Recognition of a Flavobacteriia ACB domain-containing protein by a nanobody

A surface that mixes oily and charged groups sets a binder two tasks: covering the hydrocarbon closely, and finding partners for polar groups that lose their water. This site on an ACB domain-containing protein from Flavobacteriia posed both. Its helices presented methionine, leucine and aromatic side chains alongside lysine and arginine, while acidic residues lay in and beside a short loop.

Target sequence: MSDDSLLKERFNKAVKLALEMDTLPPDIMLEFYAYYKQATKGDDFSFNANQEQDLRSSFKYNAWMQLRGISPKKAQKEYIKLVEKYTNQKIS

Starting nanobody (VHH) sequence: EVQLVESGGGLVQPGGSLRLSCAASGFLDVSKYSIGWVRRAPGKGEELVARINSFYDLTSYADSVKGRFTISADISKNTAYLQMNSLRVEDTAVYYCAKLSLVGRGSGVRYLYWGQGTLVTVSS

Backbone model:
């Protein structure tokens, strides 16, 4: 199994664990959201360009934009680290 | 008091569609917590068929329903939905909406609150 295939599998496992996490402080929740979006959409910020009705969406969009330039693969690795940290589980 | 109220079940023919609703009230905010749909069928036990966390923009599905069911949320109504398409006889079950939480290291998922359930019957 290639390194890229192993990374994608670990990322998918991390996403499933994140769906089960308890609520966290808002700044940490924004960090999880931002790395997930960078991992899956990269710098495709135009995807949400017309979302301005919800203040929460504005904070989420701004947090994602702060990761501009980080590669999707690097964002996947950072997302996995975040999930491992806050669930106290190792994703292999 | 936190409540989850399921609705939208009924009798439908194979190939049909239904949309289930899960209205949350009290201090439960669907924009912060993961909500799941769990079904129980006679002789089959529990199956977690779909999960959503609207804050993280995450969804997940069981293989048995992937491609046919879609979970979503309307934050303004504090409500989660399960759109069920291409229904099959084996989808017949009581469907429950639940708040999900991970329990400890390596433990399974904990359901902190269940609604009353809504019956879905798929029959010719």
């Amino acid at each position: 199994m290639s390194d890229d295939s192993l990374l994608k599998e670990r990322f998918n496992k991390a996403v499933k664990l994140a769906l089960e996490m308890d609520t966290l402080p808002p700044d940490i929740m924004l960090e999880f959201y931002a790395y997930y979006k960078q991992a899956t959409k990269g710098d495709d910020f135009s995807f949400n360009a017309n979302q301005e009705q919800d203040l929460r969406s504005s904070f989420k969009y701004n947090a994602w934009m702060q990761l501009r330039g980080i590669s999707p693969k690097k964002a996947q690795k950072e997302y996995i680290k975040l999930v491992e940290k806050y669930t106290n589980q190792k994703i292999s | 008091e936190v409540q989850l109220v399921e609705s939208g079940g009924g009798l439908v023919q194979p190939g049909g569609s239904l949309r289930l609703s899960c209205a949350a009230s009290g201090f439960l905010d669907v924009s912060k917590y993961s909500i799941g749909w769990v079904r129980r069928a006679p002789g089959k036990g529990e199956e977690l068929v779909a999960r959503i966390n609207s804050f993280y923009d995450l969804t997940s599905y069981a293989d048995s329903v992937k491609g046919r069911f879609t979970i979503s949320a309307d934050i303004s109504k504090n409500t989660a939905y399960l759109q069920m398409n291409s229904l099959r006889v084996e989808d017949t079950a009581v469907y429950y909406c639940a708040k999900l939480s991970l329990v400890g290291r390596g433990s399974g998922v904990r359901y902190l609150y269940w609604g009353q359930g809504t019956l879905v019957t798929v029959s010719s």

All structures and binding outcomes described here were computed, and none came from experiment. Residues are numbered sequentially along each chain, without an antibody numbering scheme. Every edit was made in the nanobody, and each candidate was compared with the template, meaning the best design up to that point.

1. Ser34Gly, in CDR1, was predicted to be tolerated. The serine had formed a hydrogen bond to the backbone of target Leu19, whereas glycine only grazed that residue. The bond apparently contributed little net benefit, as often happens when water can serve equally well. The starting design remained the template.

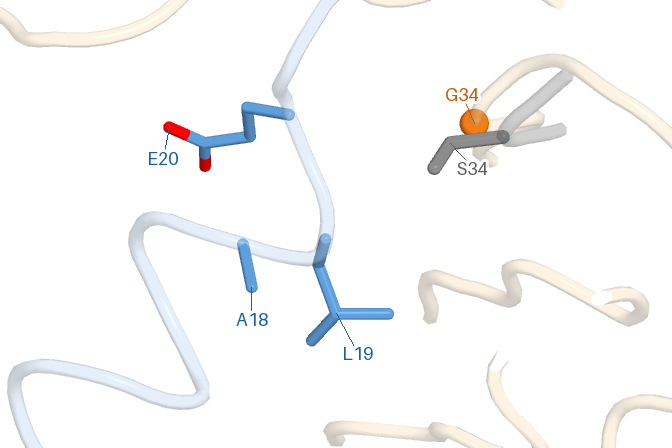
Ser34Gly, with the old side chain in gray, the new residue in orange, and target Ala18, Leu19 and Glu20 in blue. Only one of the repeated predictions is pictured each time, with dashes for its possible hydrogen bonds; some don't hold up in repeat predictions, and the text doesn't count them.

2. The CDR3 edit Val109Leu made no appreciable difference to the prediction and was not kept. Both side chains rested against target Glu20, so the extra carbon found no new partner.

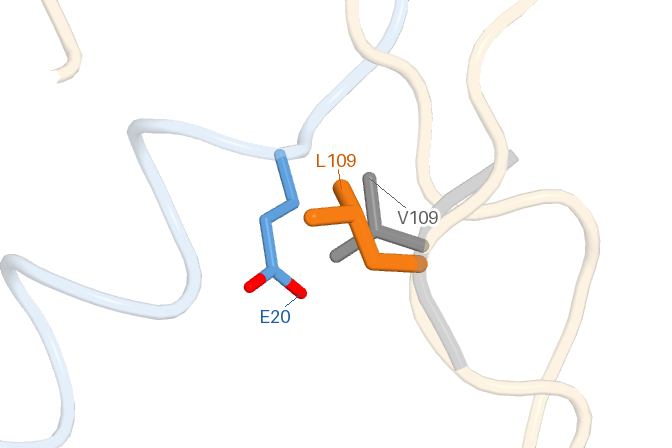
Val109Leu beside target Glu20.

3. Tyr56Phe, in CDR2, was predicted to be damaging. The tyrosine had nestled among target Met21, Met29, Phe32 and Tyr33. Although only a hydroxyl was removed, the candidate could not be placed reliably on the target, and the contacts left the loss unexplained. The template stood.

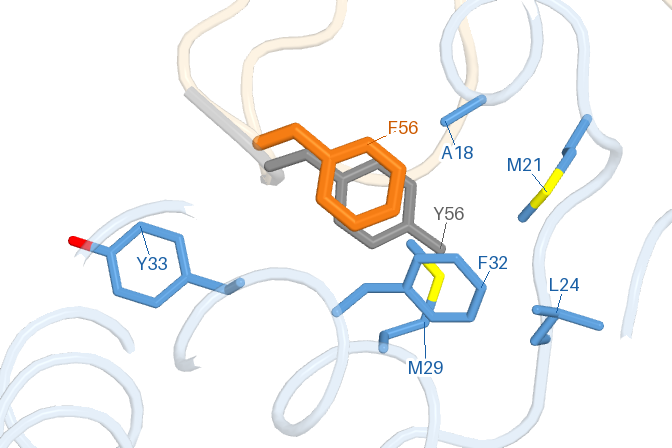
Tyr56Phe with target Met21, Met29, Phe32 and Tyr33.

4. Arg51Lys and Phe55Ile in CDR2, with Leu102Ile in CDR3, were together computed to be damaging and were discarded. In the template, Arg51 formed a salt bridge with target Glu20, and Leu102 bonded to the same residue backbone to backbone. Binder Phe55 spread across target Met29, Leu30, Tyr33, Arg56 and Lys60. No dependable arrangement emerged for the candidate. A shorter cation or the loss of a broad ring could have been responsible, but the effects were not separated.

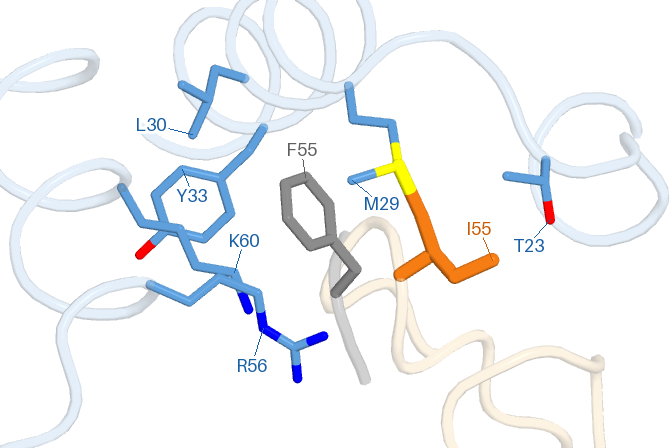
Phe55Ile with target Met29, Leu30, Tyr33, Arg56 and Lys60.

5. Asp57Glu, in CDR2, was predicted to be advantageous. Aspartate had made a salt bridge with target Lys37. Glutamate kept it, added another with target Lys60, and both leaned on and hydrogen-bonded to target Tyr33. The added methylene probably let the same charge reach further into this basic patch. This candidate became the template.

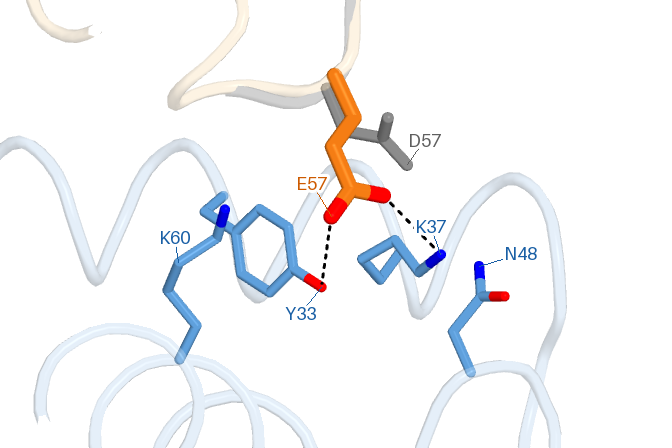
Asp57Glu with target Tyr33, Lys37 and Lys60.

6. The prediction for Leu102Phe, in CDR3, was neutral, and leucine stayed. The ring lay against target Met21 and Asp22 instead of Glu20 and Thr87, while the main-chain hydrogen bond to target Glu20 survived. One patch of contact seemed to have been traded for another of similar worth.

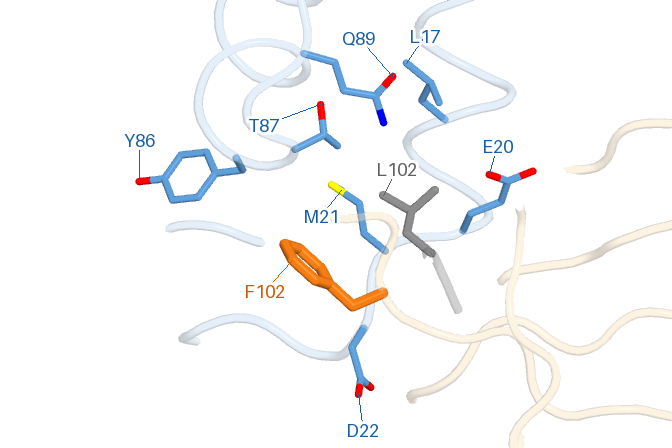
Leu102Phe with target Glu20, Met21, Asp22 and Thr87.

7. Asn53Tyr, in CDR2, was computed to be advantageous and was carried forward. Asparagine had scarcely reached target Leu19. Tyrosine covered target Leu19 and Met21 and hydrogen-bonded to the backbone of Met21 and Asp22, a plausible use of a ring with a polar tip where hydrocarbon meets exposed peptide groups. Elsewhere, binder Asp29 gained a salt bridge with target Arg56, binder Lys32 a backbone hydrogen bond to target Thr23, and binder Leu58 contact with target Ala18.

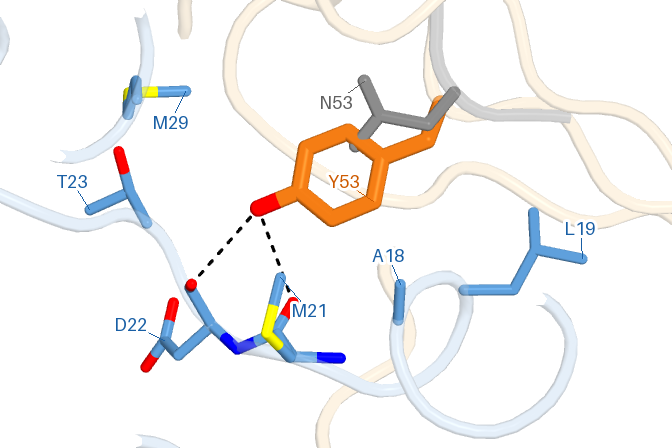
Asn53Tyr with target Leu19, Met21 and Asp22.

8. Combining Ile52Ala and Thr59Asn in CDR2 with Arg105Tyr in CDR3 was predicted to be severely damaging. All three positions merely brushed the target, before and after. The losses appeared elsewhere: binder Lys32 gave up its bond to target Thr23, and target Glu20 lost its backbone bond with binder Leu102 and its contact with binder Val109. This suggested that the loops had shifted, though no single edit could be blamed. None was kept.

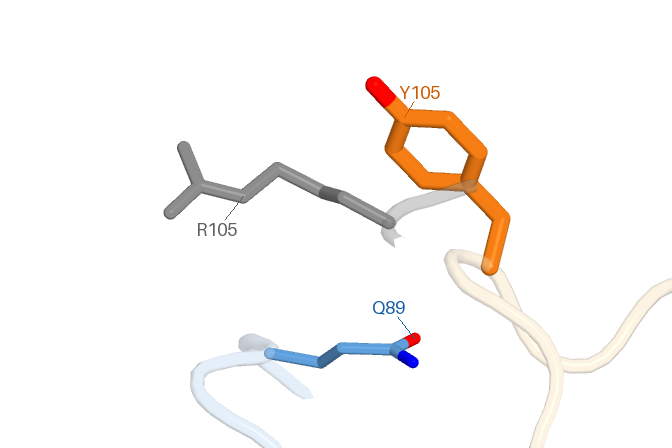
Arg105Tyr near target Gln89, with the old binder laid onto the new pose.

9. Ser34Asp in CDR1, with Ser54Thr and Leu58Phe in CDR2, was strongly damaging in the prediction, leaving the template unchanged. Binder Leu58 had fitted against target Val15, Ala18, Leu19 and Tyr36, while binder Ser54 had hardly met the target. The candidate gave no trustworthy complex. Crowding by the larger ring was one possible cause, and a carboxylate beside the backbone of target Leu19 was another.

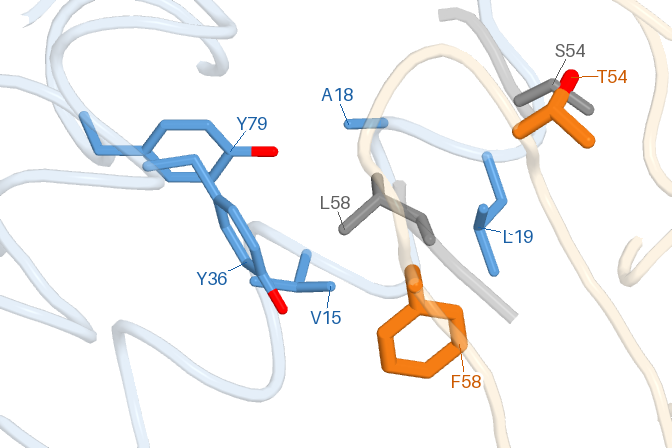
Leu58Phe and Ser54Thr with target Val15, Ala18, Leu19 and Tyr36.

10. Tyr56Phe in CDR2, with Leu102Ile and Val109Gly in CDR3, was predicted to be advantageous, and all three entered the template. Phe56 kept the tyrosine's contacts with target Met21, Met29, Phe32 and Tyr33. Ile102 only skimmed the target and Gly109 made no lasting contact, but binder Val103 took over the packing and backbone bond at target Glu20. Binder Tyr53 gained contact with target Met29 and lost its bond to the Met21 backbone. Since Tyr56Phe alone had been damaging in the starting design, its effect seemed to depend on the surrounding sequence, and the gain could be credited only to the set.

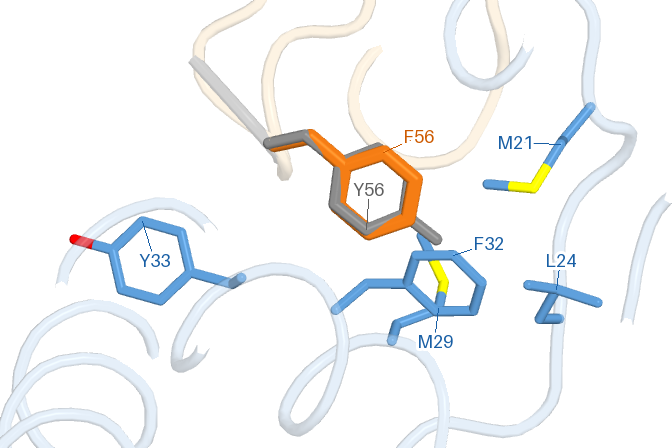
Tyr56Phe with target Met21, Leu24, Met29, Phe32 and Tyr33.

11. For Tyr53Arg, in CDR2, the predicted effect was severely damaging. Arginine hydrogen-bonded to the backbone of target Ala18 and Met21 and still lay against Leu19, but it lacked the ring's packing on Met21 and Met29 and its bond to Asp22. Binder Phe56 also exchanged target Met21 for Ala18, and binder Val103 lost its bond to target Glu20. New hydrogen bonds apparently could not replace aromatic cover over the methionines, and tyrosine was retained.

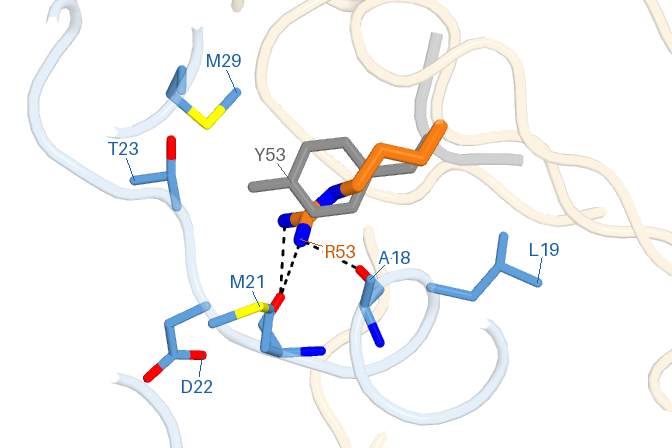
Tyr53Arg with target Ala18, Leu19, Met21, Asp22 and Met29.

12. Ser34Gly, in CDR1, was tried on the current template and predicted to be advantageous. Glycine again gave up the bond to the backbone of target Leu19. This time binder Arg51 gained a hydrogen bond to the backbone of target Lys16, binder Lys99 paired with target Asp22, and binder Glu57 regained its salt bridge with target Lys60, although binder Val103 left target Glu20. Removing the side chain may have let the altered loops settle differently. The once neutral edit was carried forward.

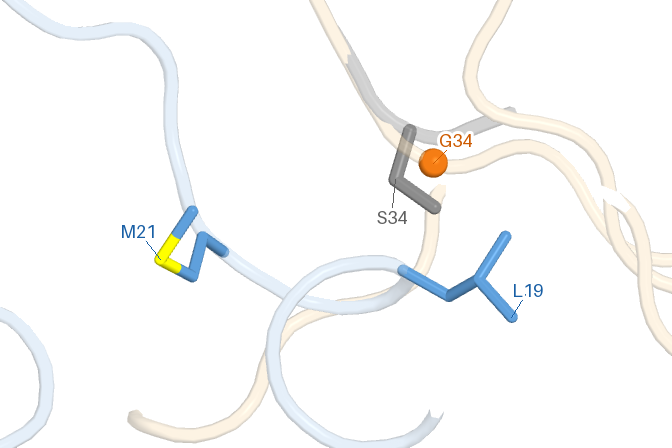
Ser34Gly beside target Leu19 and Met21.

13. The CDR2 edits Arg51Trp, Ile52Leu and Thr59Tyr were jointly computed to be highly damaging and were dropped. Arg51 had lain along target Lys16 and Leu19 and paired with Glu20, whereas the other two positions had only grazed Leu19. No credible binding mode was found. Replacing a well-connected cation with a bulky neutral ring was a likely cause, but it was not tested alone.

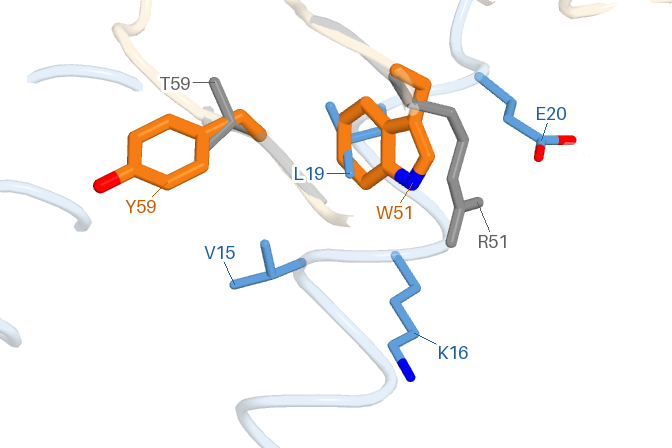
Arg51Trp and Thr59Tyr near target Val15, Lys16, Leu19 and Glu20, with the candidate laid onto the template's pose.

14. Severe damage was predicted for Phe56Gln and Glu57Asn in CDR2 combined with Ile102Asn in CDR3, so the template stood. The candidate's position on the target was uncertain. Amides had replaced the ring that met target Met21, Met29, Phe32 and Tyr33, the charge that paired with Lys37 and Lys60, and an isoleucine that by now rested on target Glu20. Nonpolar contact and charge pairing probably suffered together.

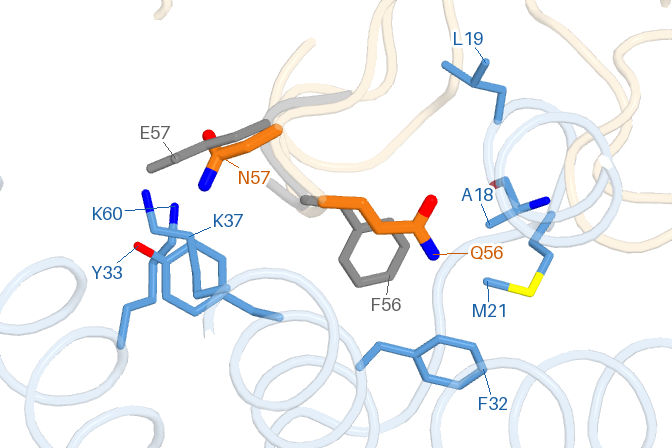
Phe56Gln and Glu57Asn near target Met21, Phe32, Tyr33, Lys37 and Lys60, with the candidate laid onto the template's pose.

15. Asp29Glu in CDR1, Phe55Asn in CDR2 and Ile102Ser in CDR3 were predicted to be strongly damaging as a group and were not adopted. Binder Asp29 had only glancing contact with target Arg56, but binder Phe55 had covered target Met29, Leu30, Arg56 and Lys60. A small amide would be a poor substitute against those hydrocarbon segments, although without a reliable complex this remained an inference.

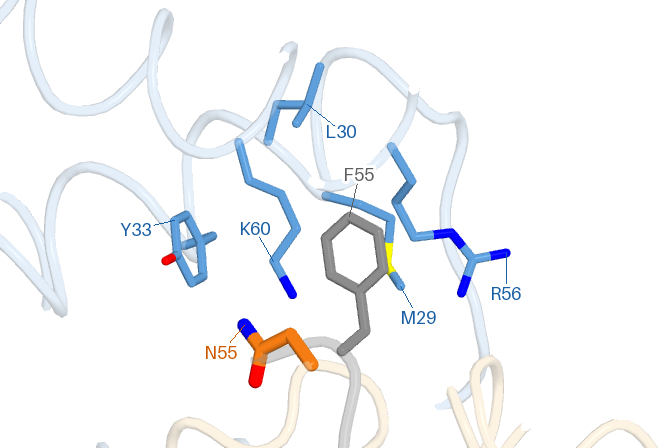
Phe55Asn with target Met29, Leu30, Arg56 and Lys60.

16. Phe56Tyr, restoring the original CDR2 residue, was computed to be severely damaging, and phenylalanine stayed. Its ring had sat among target Met21, Met29, Phe32 and Tyr33, and with the hydroxyl back no convincing fit was obtained. The remodelled interface may have left no room or partner for that group, even though the starting design had favored it.

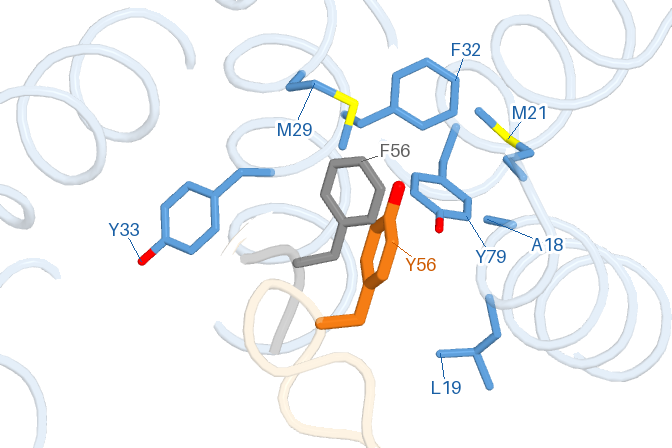
Phe56Tyr with target Ala18, Met21, Met29, Phe32 and Tyr33.

17. With Lys32Tyr in CDR1, Phe56Tyr in CDR2 and Ile102Leu in CDR3, the prediction was again highly damaging, and the template was kept. Replacing binder Lys32 removed a positive charge near target Arg56, which might have eased repulsion, yet the complex could not be modelled with confidence. Phe56Tyr had been enough to cause such a loss alone, so little could be learned about its companions.

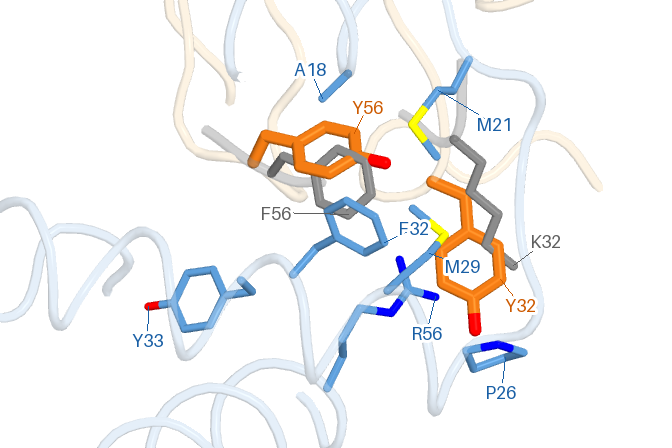
Phe56Tyr and Lys32Tyr with target Met21, Met29, Phe32, Tyr33 and Arg56.

18. Asp29Glu alone, in CDR1, was predicted to be tolerated but was not carried forward. Aspartate had brushed target Arg56, and glutamate held no steady contact. Binder Arg51 came near the like charge of target Lys16 without evident cost. The result pointed to the other two edits as the likelier source of damage in candidate 15.

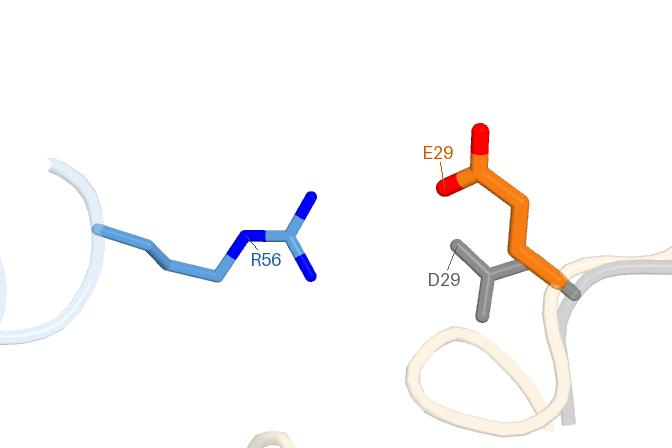
Asp29Glu near target Arg56.

19. Ser31Arg in CDR1, Arg51Leu in CDR2 and Ile102Thr in CDR3 were together predicted to be severely damaging and were set aside. Arg31 lost the serine's hydrogen bond to target Arg56. Leu51 still touched target Leu19 but lost the contacts with Lys16 and the salt bridge with Glu20. Thr102 engaged target Asp22, by packing and a hydrogen bond, in place of Glu20. These losses presumably outweighed both the new bond and the separation of binder Lys32 from target Arg56.

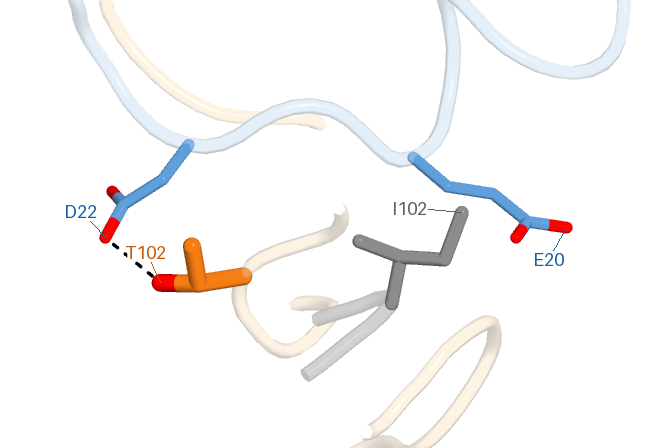
Ile102Thr near target Glu20 and Asp22, with the old binder laid onto the new pose.

The best design overall was candidate 12, which carried Ser34Gly, Asn53Tyr, Tyr56Phe, Asp57Glu, Leu102Ile and Val109Gly. It was predicted to bind far better than the starting nanobody, and its interface was modelled with confidence.

Final sequence: EVQLVESGGGLVQPGGSLRLSCAASGFLDVSKYGIGWVRRAPGKGEELVARIYSFFELTSYADSVKGRFTISADISKNTAYLQMNSLRVEDTAVYYCAKLSIVGRGSGGRYLYWGQGTLVTVSS

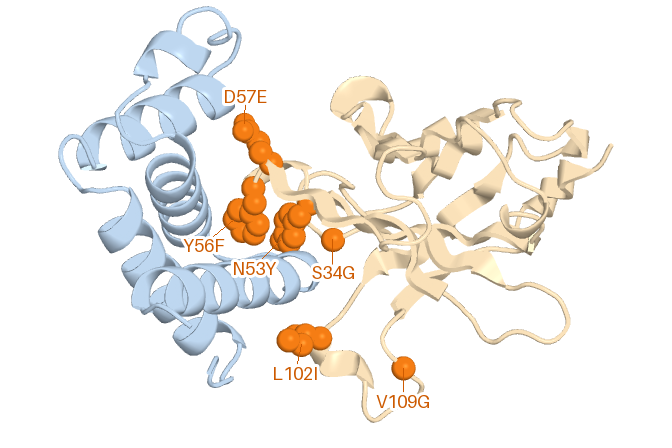
The whole final complex, with the target in pale blue, the binder in pale orange and the side chains that differ from the start as orange spheres.

The predictions favored an interface built around the binder's CDR2. Tyr53 covered target Leu19, Met21 and Met29 while bonding to the loop backbone, and binder Phe55, Phe56 and Leu58 covered the nonpolar parts of the helices. The preference for phenylalanine at 56, like that for glycine at 34, appeared only after other positions had changed.

Around this core, the favored design matched the target's charges. Binder Glu57 was long enough to reach both target Lys37 and Lys60. Binder Arg51, Arg105 and Arg110 paired with target Glu20, and binder Lys99 with target Asp22. Binder position 102 accepted several hydrophobic side chains and bonded to target Glu20 through its main chain, while positions 29 and 109 tolerated conservative edits.

Single edits argued against arginine at binder position 53 and against restoring the hydroxyl at 56 in the final setting. Less directly, combined edits argued against replacing Arg51, removing the rings at 55 or 56, neutralizing Glu57, enlarging Leu58 or placing an acid at 34. Overall, the predictions favored aromatic cover over the target's methionines, flanked by opposite charges with enough reach to meet their partners.